Student: The target is a putative aliphatic sulfonates-binding protein from Komagataeibacter.

Target sequence: MKRYSRRTILAGLGMALSSPVWAARGAHAAQDTTIRIGYQQYGTLVVLRHSGLLERALAPAGIRVRWSEFIAGPQLLQALAADAIDIGETGNAPPVMAQAAWPDGLAYIGCSAPAPHGEGVLVPASSPIQAAADLKGRRIALNRGSNVHYLLLALLQRAGIAWTDIHPVYLPPAAGRAAFETGQVDAWAIWDPYLSAALMDTQARLLVDAQGVTTNRQFLIASRPFADRNPGNVFTLLAQARQDCVQWAADHADTLTTDIAASTGLSRPVITRALAQLALRPAPLDQAVVTEQQEIAATLFHARLIPGVPDIRAIVRGA

Starting minibinder: MSKERLRAAARVILVFNLGQPDNVDPDKPLTEEQIEEVIKNSVSPDTDDYPEVAEAFKEVLRAL

Computed backbone of the complex, before any changes:
């Protein structure tokens, strides 16, 4: 399959006659319309990126895509706010925190089906910790403001443990893994592919995942100015490409696994496990999803992570 | 980027500010060293768009 470039399109415009205004505007629109998309090493957008389906869907409209990789959802949303990207994918907690700081600046444009096995709390295999109630007094590594920050808050609340009864150690995934492996923390709250890597490559066991606690959906977030412009009807085309990506991933599972393993530096078996836990299928941004996010907002406010409770429904824009 | 957008972006960065340098005084501008540390803790150096993303962060953080 041959990729088409802007130069190929413009070469067609360079025939013996002066280009028509519509042809010049089409070529100019292609040059002026690049969608900047943030993704992470794991999620639905990294799969879509490997597929090339979005680029193919946007090419007739003259729209190009530029992909930028981020370490975690909090970092991605900071870049979106800084106008470095237009659209990004995060877990569930980061967009709530960002909305609290920028109430009118974001829009929900899509989400995934539930993926509750894609995040969890790890302990050493030899650990005496057997349930969430045993986390009291423990040192727990986590990425601050991430989906697993919310997961841990929710788990402790259900176990009757105050946040002040644990010792959080705020570390990004790589440093969190190092602290976990060297015994500097008693537990590690983390998501895939790091979760699967630790379970397969270290002496870790899964204490608990998000099943029955939170859905762990992925969310597509756009800046509000970009969402209002909706260049080339991009959200409709993105929604279709995301739907098509489900079958594409099933048909190309081996190649996809190889490509993600190469890009992450993780083994094929780790990536196979992580992808099996990924909910690639889109879900509607319906009342149930709004209720889930609104509960996260209340929890983060009660935990003093945000100064007020944002109204999730106010920024939901369907694709 | 408008002044209103810059201030909003700064608030988003601050709500997530897990990587602020230890000696940051909230009443003083960030130093260039402090700005570089925030960027280092936010953006993969391997991303194709690192210079563009880093510059966007600098614009916002300098406006604080």
């Amino acid at each position: 399959m041959k990729r088409y470039s802007r130069r190929t399109i413009l070469a067609g415009l360079g025939m013996a006659l002066s280009s028509p205004v519509w042809a010049a505007r089409g070529a100019h629109a292609a040059q002026d319309t690049t969608i900047r998309i943030g993704y992470q090493q794991y999620g639905t957008l990294v799969v879509l990126r490997h597929s090339g389906l979005l680029e193919r869907a946007l090419a007739p409209a003259g729209i190009r895509v530029r992909w930028s990789e981020f370490i975690a959802g909090p970092q991605l949303l900071q870049a979106l706010a800084a106008d470095a990207i237009d659209i990004g994918e995060t877990g569930n907690a980061p967009p709530v925190m960002a909305q609290a700081a920028w109430p009118d600046g974001l829009a929900y444009i899509g989400c995934s089906a539930p993926a509750p096995h894609g995040e969890g709390v790890l302990v050493p295999a030899s650990s005496p910790i057997q349930a969430a109630a045993d986390l009291k007094g423990r040192r727990i590594a986590l990425n601050r403001g991430s989906n697993v920050h919310y997961l841990l808050l929710a788990l402790l609340q259900r176990a009757g443990i105050a946040w002040t009864d644990i010792h959080p150690v705020y570390l990004p995934p790589a440093a969190g893994r190092a602290a976990f492996e060297t015994g500097q923390v008693d537990a590690w709250a983390i998501w895939d592919p790091y979760l699967s890597a630790a379970l397969m490559d270290t002496q870790a066991r899964l204490l608990v995942d998000a099943q029955g606690v939170t859905t762990n959906r992925q969310f597509l977030i756009a800046s509000r100015p970009f969402a209002d412009r909706n260049p080339g009807n991009v959200f409709t085309l993105l929604a279709q490409a995301r739907q098509d990506c489900v079958q594409w991933a099933a048909d190309h599972a081996d190649t996809l696994t190889t490509d993600i393993a190469a890009s992450t530096g993780l083994s094929r078996p780790v990536i196979t496990r992580a992808l099996a836990q990924l909910a690639l299928r889109p879900a509607p941004l319906d009342q149930a999803v709004v209720t889930e996010q609104q509960e996260i907002a209340a929890t983060l406010f009660h935990a003093r992570l945000i100064p007020g409770v944002p109204d999730i429904r106010a920024i939901v824009r369907g694709a | 980027m408008s002044k209103e957008r810059l201030r909003a972006a700064a608030r988003v960065i601050l709500v997530f500010n897990l990587g602020q340098p230890d000696n940051v005084d909230p009443d003083k501008p960030l130093t260039e060293e402090q700005i570089e540390e925030v960027i280092k803790n936010s953006v993969s150096p391997d991303t194709d768009d690192y210079p563009e993303v880093a510059e966007a962060f600098k614009e916002v953080l300098r406006a604080l």

Tutor: All the structures and binding outcomes we discuss are computed predictions, not measurements.

Student: Does binding rise after Ser42Ala + Thr47Lys in the binder?

Tutor: No, predicted binding stays about flat. Position 42 touches target Gln75 either way. Lys47 trades threonine's hydrogen bond to the backbone of target Glu69 for a salt bridge with that residue, perhaps an even exchange. The starting design remains the parent sequence, on which the next step builds.

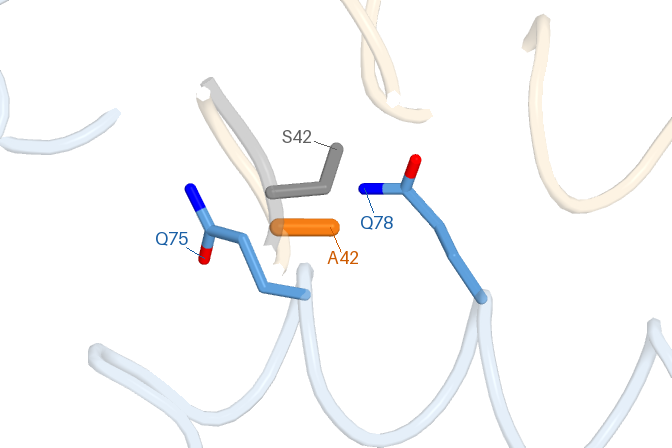
Ser42Ala beside target Gln75 and Gln78, with the old side chain gray, the new one orange and target residues blue. The close-ups each come from a single predicted structure, whose polar contacts are dashed; the text goes by what most predictions agree on, which may be fewer bonds.

Student: Would you keep the Tyr50Glu variant or drop it?

Tutor: Either way; modelled binding hardly shifts, so the parent sequence stays. Neither side chain at this position in the binder's third helix makes a lasting target contact.

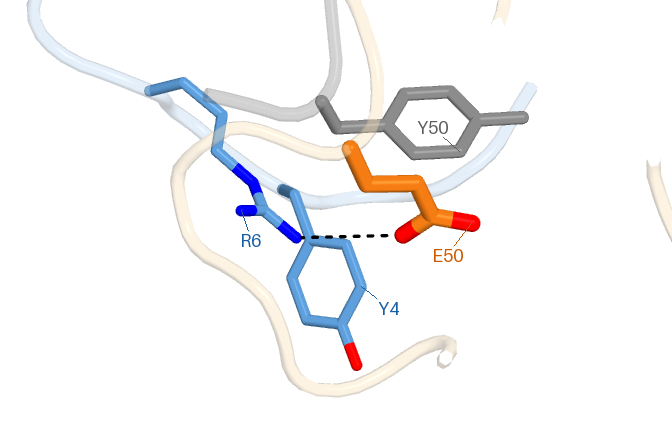
Tyr50Glu with target Tyr4 and Arg6.

Student: Would ordering Asp46Tyr give me a better binder than I have now?

Tutor: No, an equivalent one is predicted. The pose moves, but neither residue at this loop position engages the target steadily. Asp46 stays.

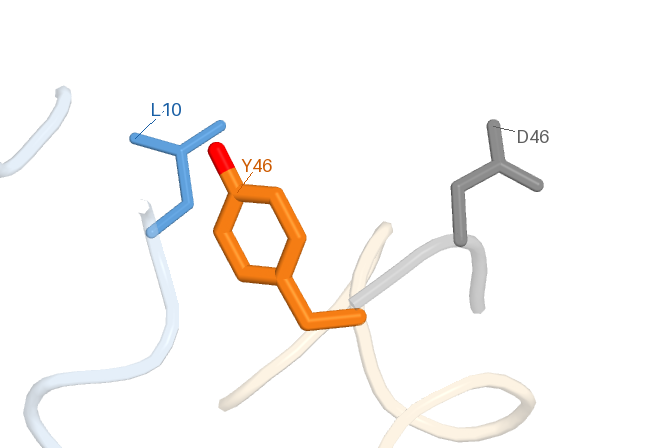
Asp46Tyr with target Leu10, the old binder overlaid on the new pose.

Student: Tell me what Ser44Ala does to affinity for the target.

Tutor: It leaves computed affinity about unchanged. Serine and alanine both only graze target Glu69 and Ile71 from the loop, so the hydroxyl seems to add little here. Ser44 stays.

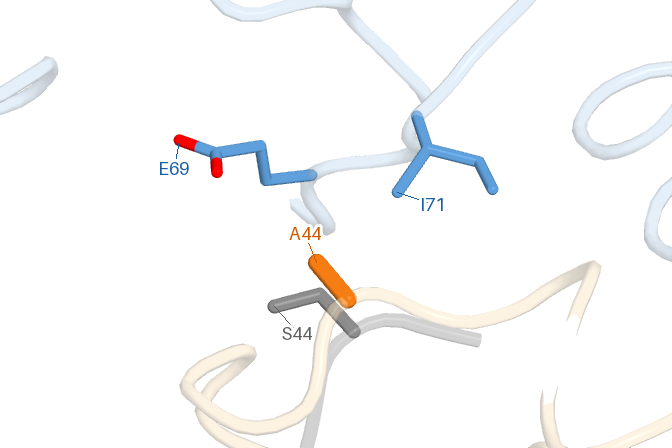
Ser44Ala with target Glu69 and Ile71.

Student: Determine whether binding rises after Phe57Val.

Tutor: No, it is predicted to stay roughly level. Phenylalanine in the third helix rests against target Gln78 and Ala79, while the smaller valine just brushes target Ala82. The shifted binder gains contacts that may compensate: Pro21 meets target Pro307, and the Asn41 backbone hydrogen-bonds to target Gln75. Phe57 stays.

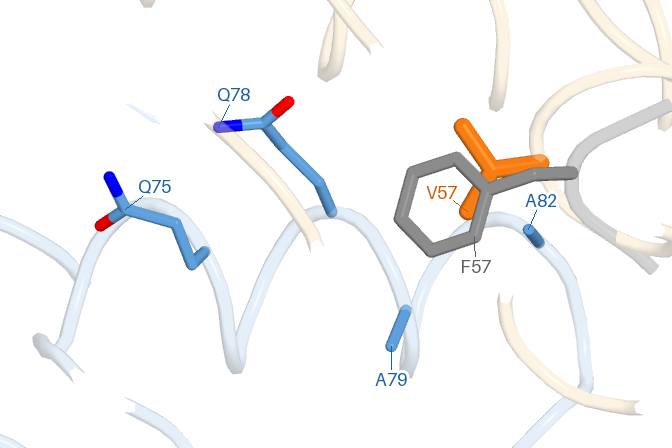
Phe57Val with target Gln75, Gln78, Ala79 and Ala82.

Student: Should I keep or drop Ala8Gly?

Tutor: Keep it; predicted binding improves. In the first helix, Ala8 leans on target Trp102, which glycine scarcely reaches. Losing the methyl may let the binder settle differently: its Met1, Arg5 and Thr47 gain contacts with target Asp83, Pro225 and Phe70, respectively, though Arg5 loses a hydrogen bond to the backbone of target Ala81. Gly8 joins the parent sequence.

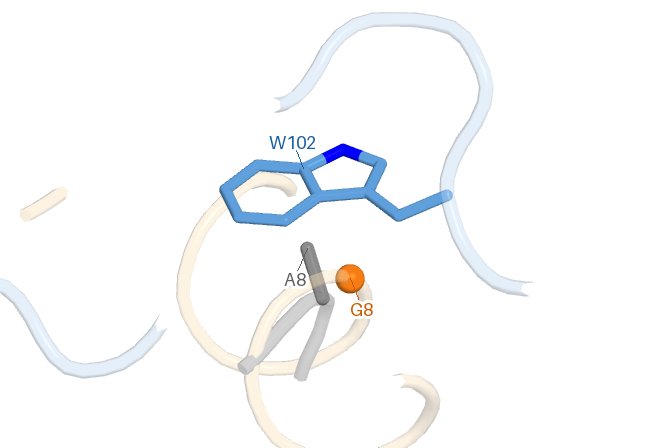
Ala8Gly with target Trp102.

Student: Would Tyr50Glu give me a better binder on this parent sequence?

Tutor: No, a worse one is expected. Position 50 still has no stable contact, so the effect looks indirect. Binder Thr47 leaves target Phe70 and binder Asp48 loses its hydrogen bond to target Glu69, yet binder Arg5 gains a salt bridge with target Asp83. That mixture gives no clear cause. Tyr50 stays.

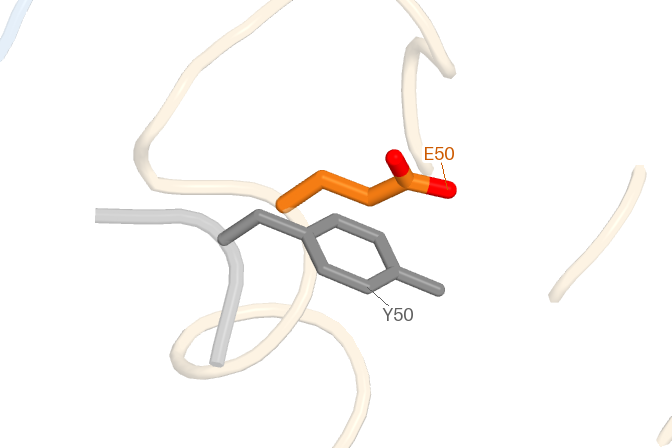
Tyr50Glu, with no target residue near enough to draw.

Student: What does Val12Ile + Gln20Ala do to affinity?

Tutor: It lowers predicted affinity sharply, so both are discarded. Like valine, Ile12 in the first helix sits against target Ala81, Ala98 and Trp102. Loop position 20 goes from skimming target Leu305 to skimming Arg144 and Arg304. The binder shifts, and its Met1 and Thr47 lose target Asp83 and Phe70. Isoleucine may overfill a snug site, but this step cannot separate the changes.

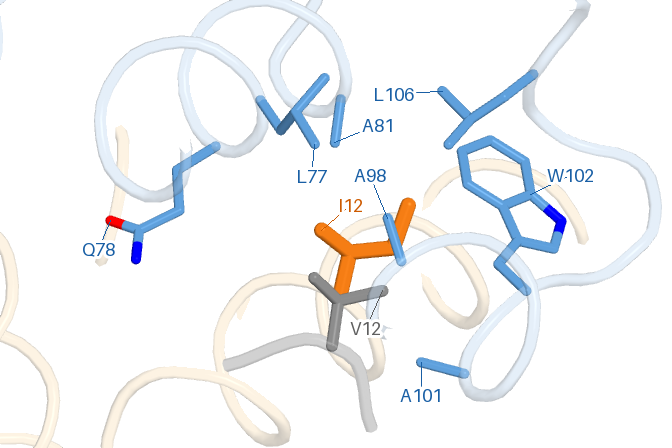
Val12Ile amid target residues including Ala81, Ala98 and Trp102.

Student: Does binding rise after Ile13Asn + Asp49His?

Tutor: Yes, predicted binding rises greatly. Asn13 in the first helix keeps isoleucine's contact with target Gln78 and adds a hydrogen bond to it from its own backbone. In the loop, His49 lies against target Arg66, replacing aspartate's salt bridge there and its hydrogen bond to target Ser68. Binder Arg5 also gains hydrogen bonds to the target backbone at Leu80 and Ala81. A polar neighbour may suit Gln78, and the loop may be freer to reseat, but neither change earns the credit alone. Both enter the parent sequence.

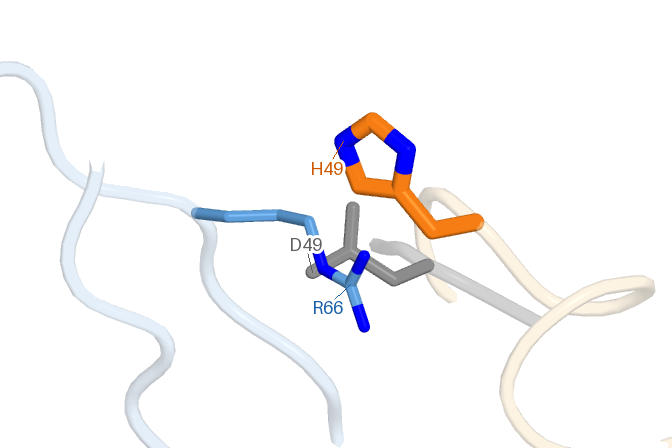
Asp49His with target Arg66, the old binder overlaid on the new pose.

Student: Would you keep Arg11Met + Tyr50Glu or drop it?

Tutor: Drop it; modelled binding suffers badly. Met11 in the first helix still touches target Ala101, but its side chain cannot make arginine's hydrogen bond to that residue's backbone. Position 50 remains unengaged, and the binder adopts a different pose. Either change could be responsible.

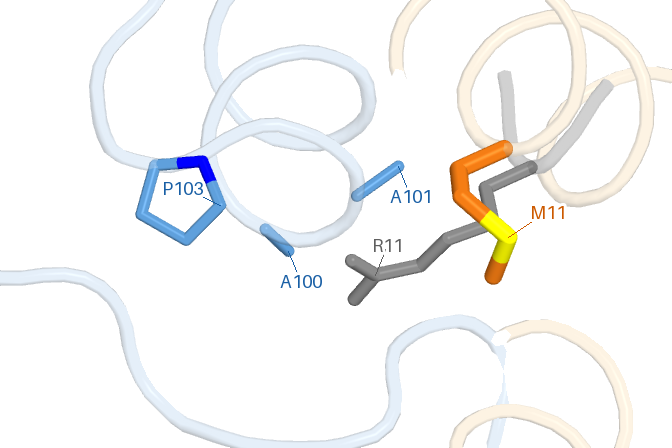
Arg11Met with target Ala100, Ala101 and Pro103.

Student: Would ordering Ala9Leu + Tyr50Glu give me a better binder?

Tutor: No, a far worse one is predicted, so neither is kept. In the parent sequence, Ala9 of the first helix nestles against target Ala81, and Tyr50 has no steady partner. The variant cannot be placed reliably on the target, so its contacts are unknown.

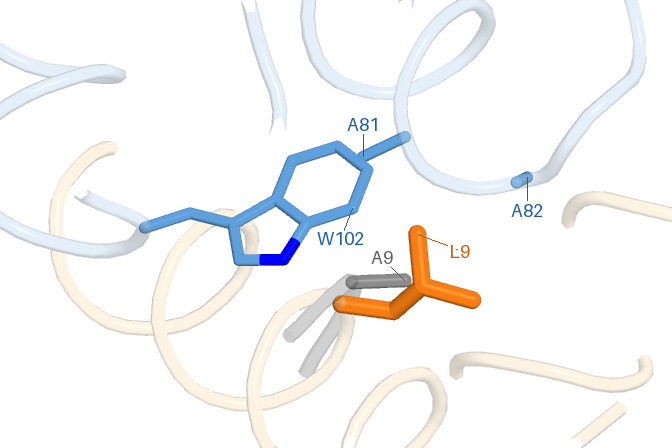
Ala9Leu with target Ala81, Ala82 and Trp102.

Student: Tell me what Ala9Leu alone does to affinity.

Tutor: It lowers expected affinity steeply, again without a trustworthy pose. Leucine is therefore enough to do the damage, probably because the close approach to target Ala81 leaves little room beyond a methyl group. Ala9 stays.

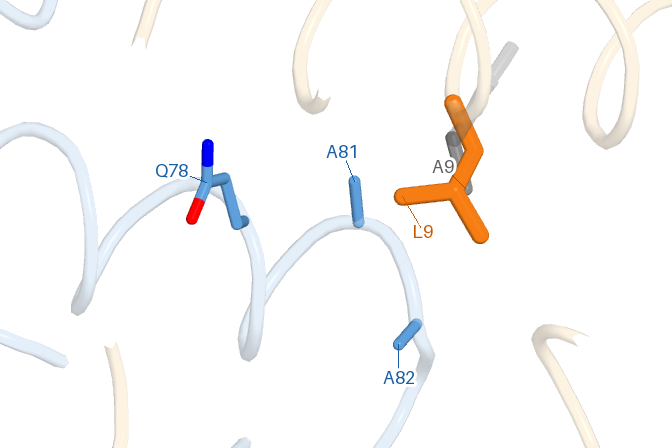
Ala9Leu with target Gln78, Ala81 and Ala82.

Student: Determine whether binding rises after Arg11Met alone.

Tutor: No, computed binding falls a long way. Contact with target Ala101 survives, but the hydrogen bond disappears and the binder sits differently. Arginine's donation to a backbone carbonyl seems to anchor the helix in a way nonpolar methionine cannot. Arg11 stays.

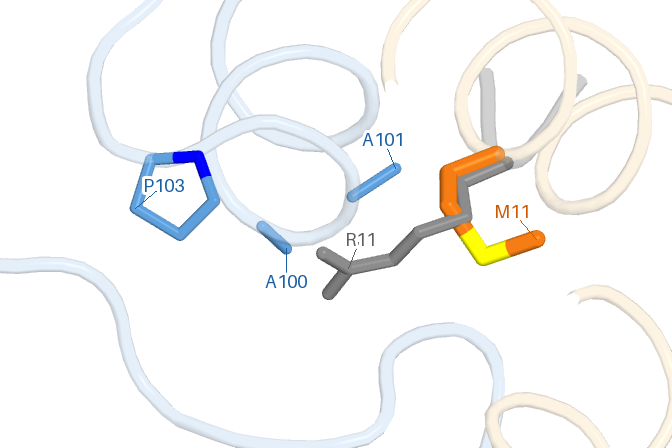
Arg11Met with target Ala100, Ala101 and Pro103.

Student: On the current parent sequence, would you keep or drop Asp46Tyr?

Tutor: Drop it; predicted binding suffers heavily. Aspartate has no steady partner, whereas tyrosine reaches target Ala82. As the pose shifts, binder Val12, Phe16 and Asn17 gain contacts with target Gln78, but Asn17 leaves target Arg144 and binder Leu18 leaves target Pro74 and Gln75. The ring may draw the binder out of a better fit.

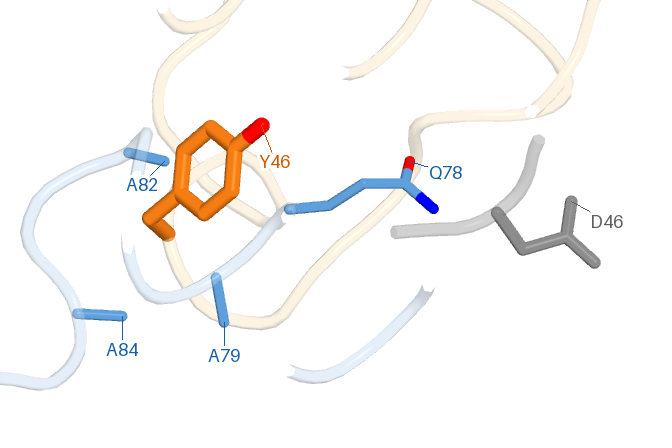
Asp46Tyr with target Gln78, Ala79, Ala82 and Ala84, the old binder overlaid on the new pose.

Student: Would Ala9Leu + Glu52Lys be a better binder to order?

Tutor: No, it is predicted to be much worse. Leu9 touches target Ala82 as well as Ala81, while Lys52 in the third helix loses glutamate's faint contact with target Arg66. Binder Arg11 and Ser42 lose their hydrogen bonds to target Ala101 and Ile71. This fits leucine wedging the surfaces apart, though lysine may contribute. Neither is kept.

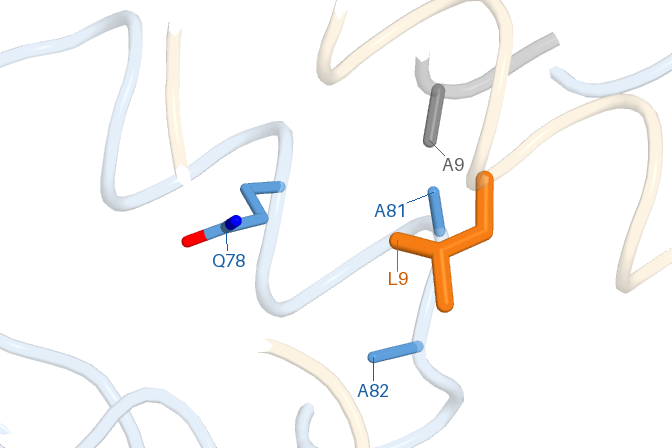
Ala9Leu with target Gln78, Ala81 and Ala82.

Student: What does Tyr50Glu by itself do to affinity now?

Tutor: It lowers modelled affinity greatly, so Tyr50 stays. Neither residue holds the target, and the loss of binder Phe57's contact with target Phe70 hardly explains so large a fall. Tyrosine might support a binder shape that matters more here than in the starting design.

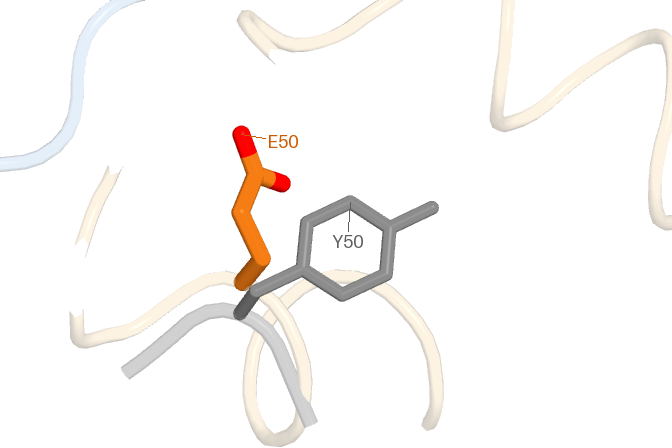
Tyr50Glu, with no target residue within drawing range.

Student: Does binding rise after Asp46Tyr + Glu52Lys?

Tutor: No, predicted binding falls sharply, and both are dropped. Position 46, previously unengaged, meets target Val169, and position 52 loses its slight touch on target Arg66. Binder Arg11 loses its hydrogen bond, while binder Asn17 and Leu18 leave target Arg144 and Pro74. Tyrosine alone is already harmful on this parent sequence, so lysine's share is unclear.

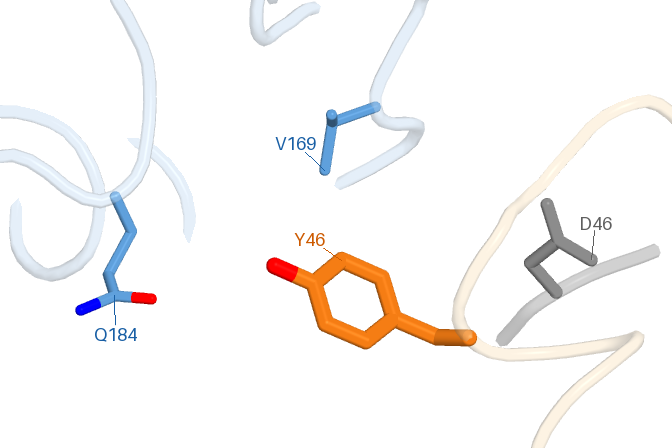
Asp46Tyr with target Val169 and Gln184, the old binder overlaid on the new pose.

Student: Which design is best overall?

Tutor: Ala8Gly + Ile13Asn + Asp49His, which has a confidently modelled interface and is predicted to bind far better than the start.

Its sequence: MSKERLRGAARVNLVFNLGQPDNVDPDKPLTEEQIEEVIKNSVSPDTDHYPEVAEAFKEVLRAL

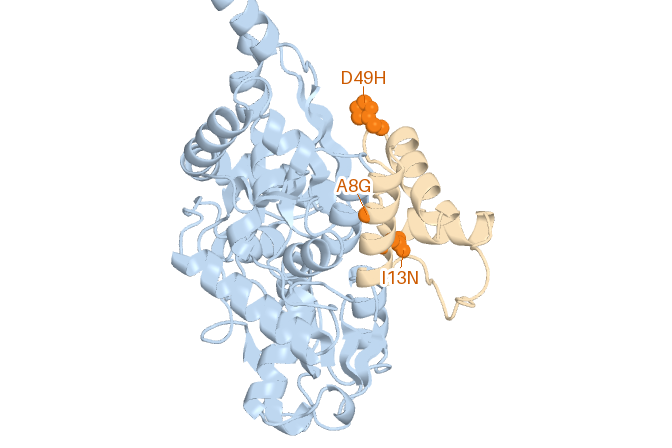
The whole final complex, with the target pale blue, the binder pale orange and side chains that differ from the start as orange spheres.

Student: What does this target want from a binder?

Tutor: The predictions favor a first helix fitted closely against target Ala81, Ala101 and Trp102. That means small residues at binder positions 8 and 9, and arginines at 5 and 11 to hydrogen-bond to the target backbone, with Arg5 also pairing with target Asp83. Binder Val12, Val15 and Phe16 supply the nonpolar surface, the ring lying among target Pro74, Leu77, Pro94 and Met97. Asn13 and His49, beside target Gln78 and Arg66, are favored as a pair.

Further along, binder Ser42 and Ser44 bond backbone to backbone with target Ile71 and Glu69, and nonpolar Val53, Ala56, Phe57 and Val60 cover the target around Phe70 and Ala82.

The predictions disfavor leucine at 9, methionine at 11 and Val12Ile + Gln20Ala. They also favor retaining Asp46 and Tyr50, although neither contacts the target steadily: Asp46Tyr and Tyr50Glu look harmless in the starting design but costly in the best one.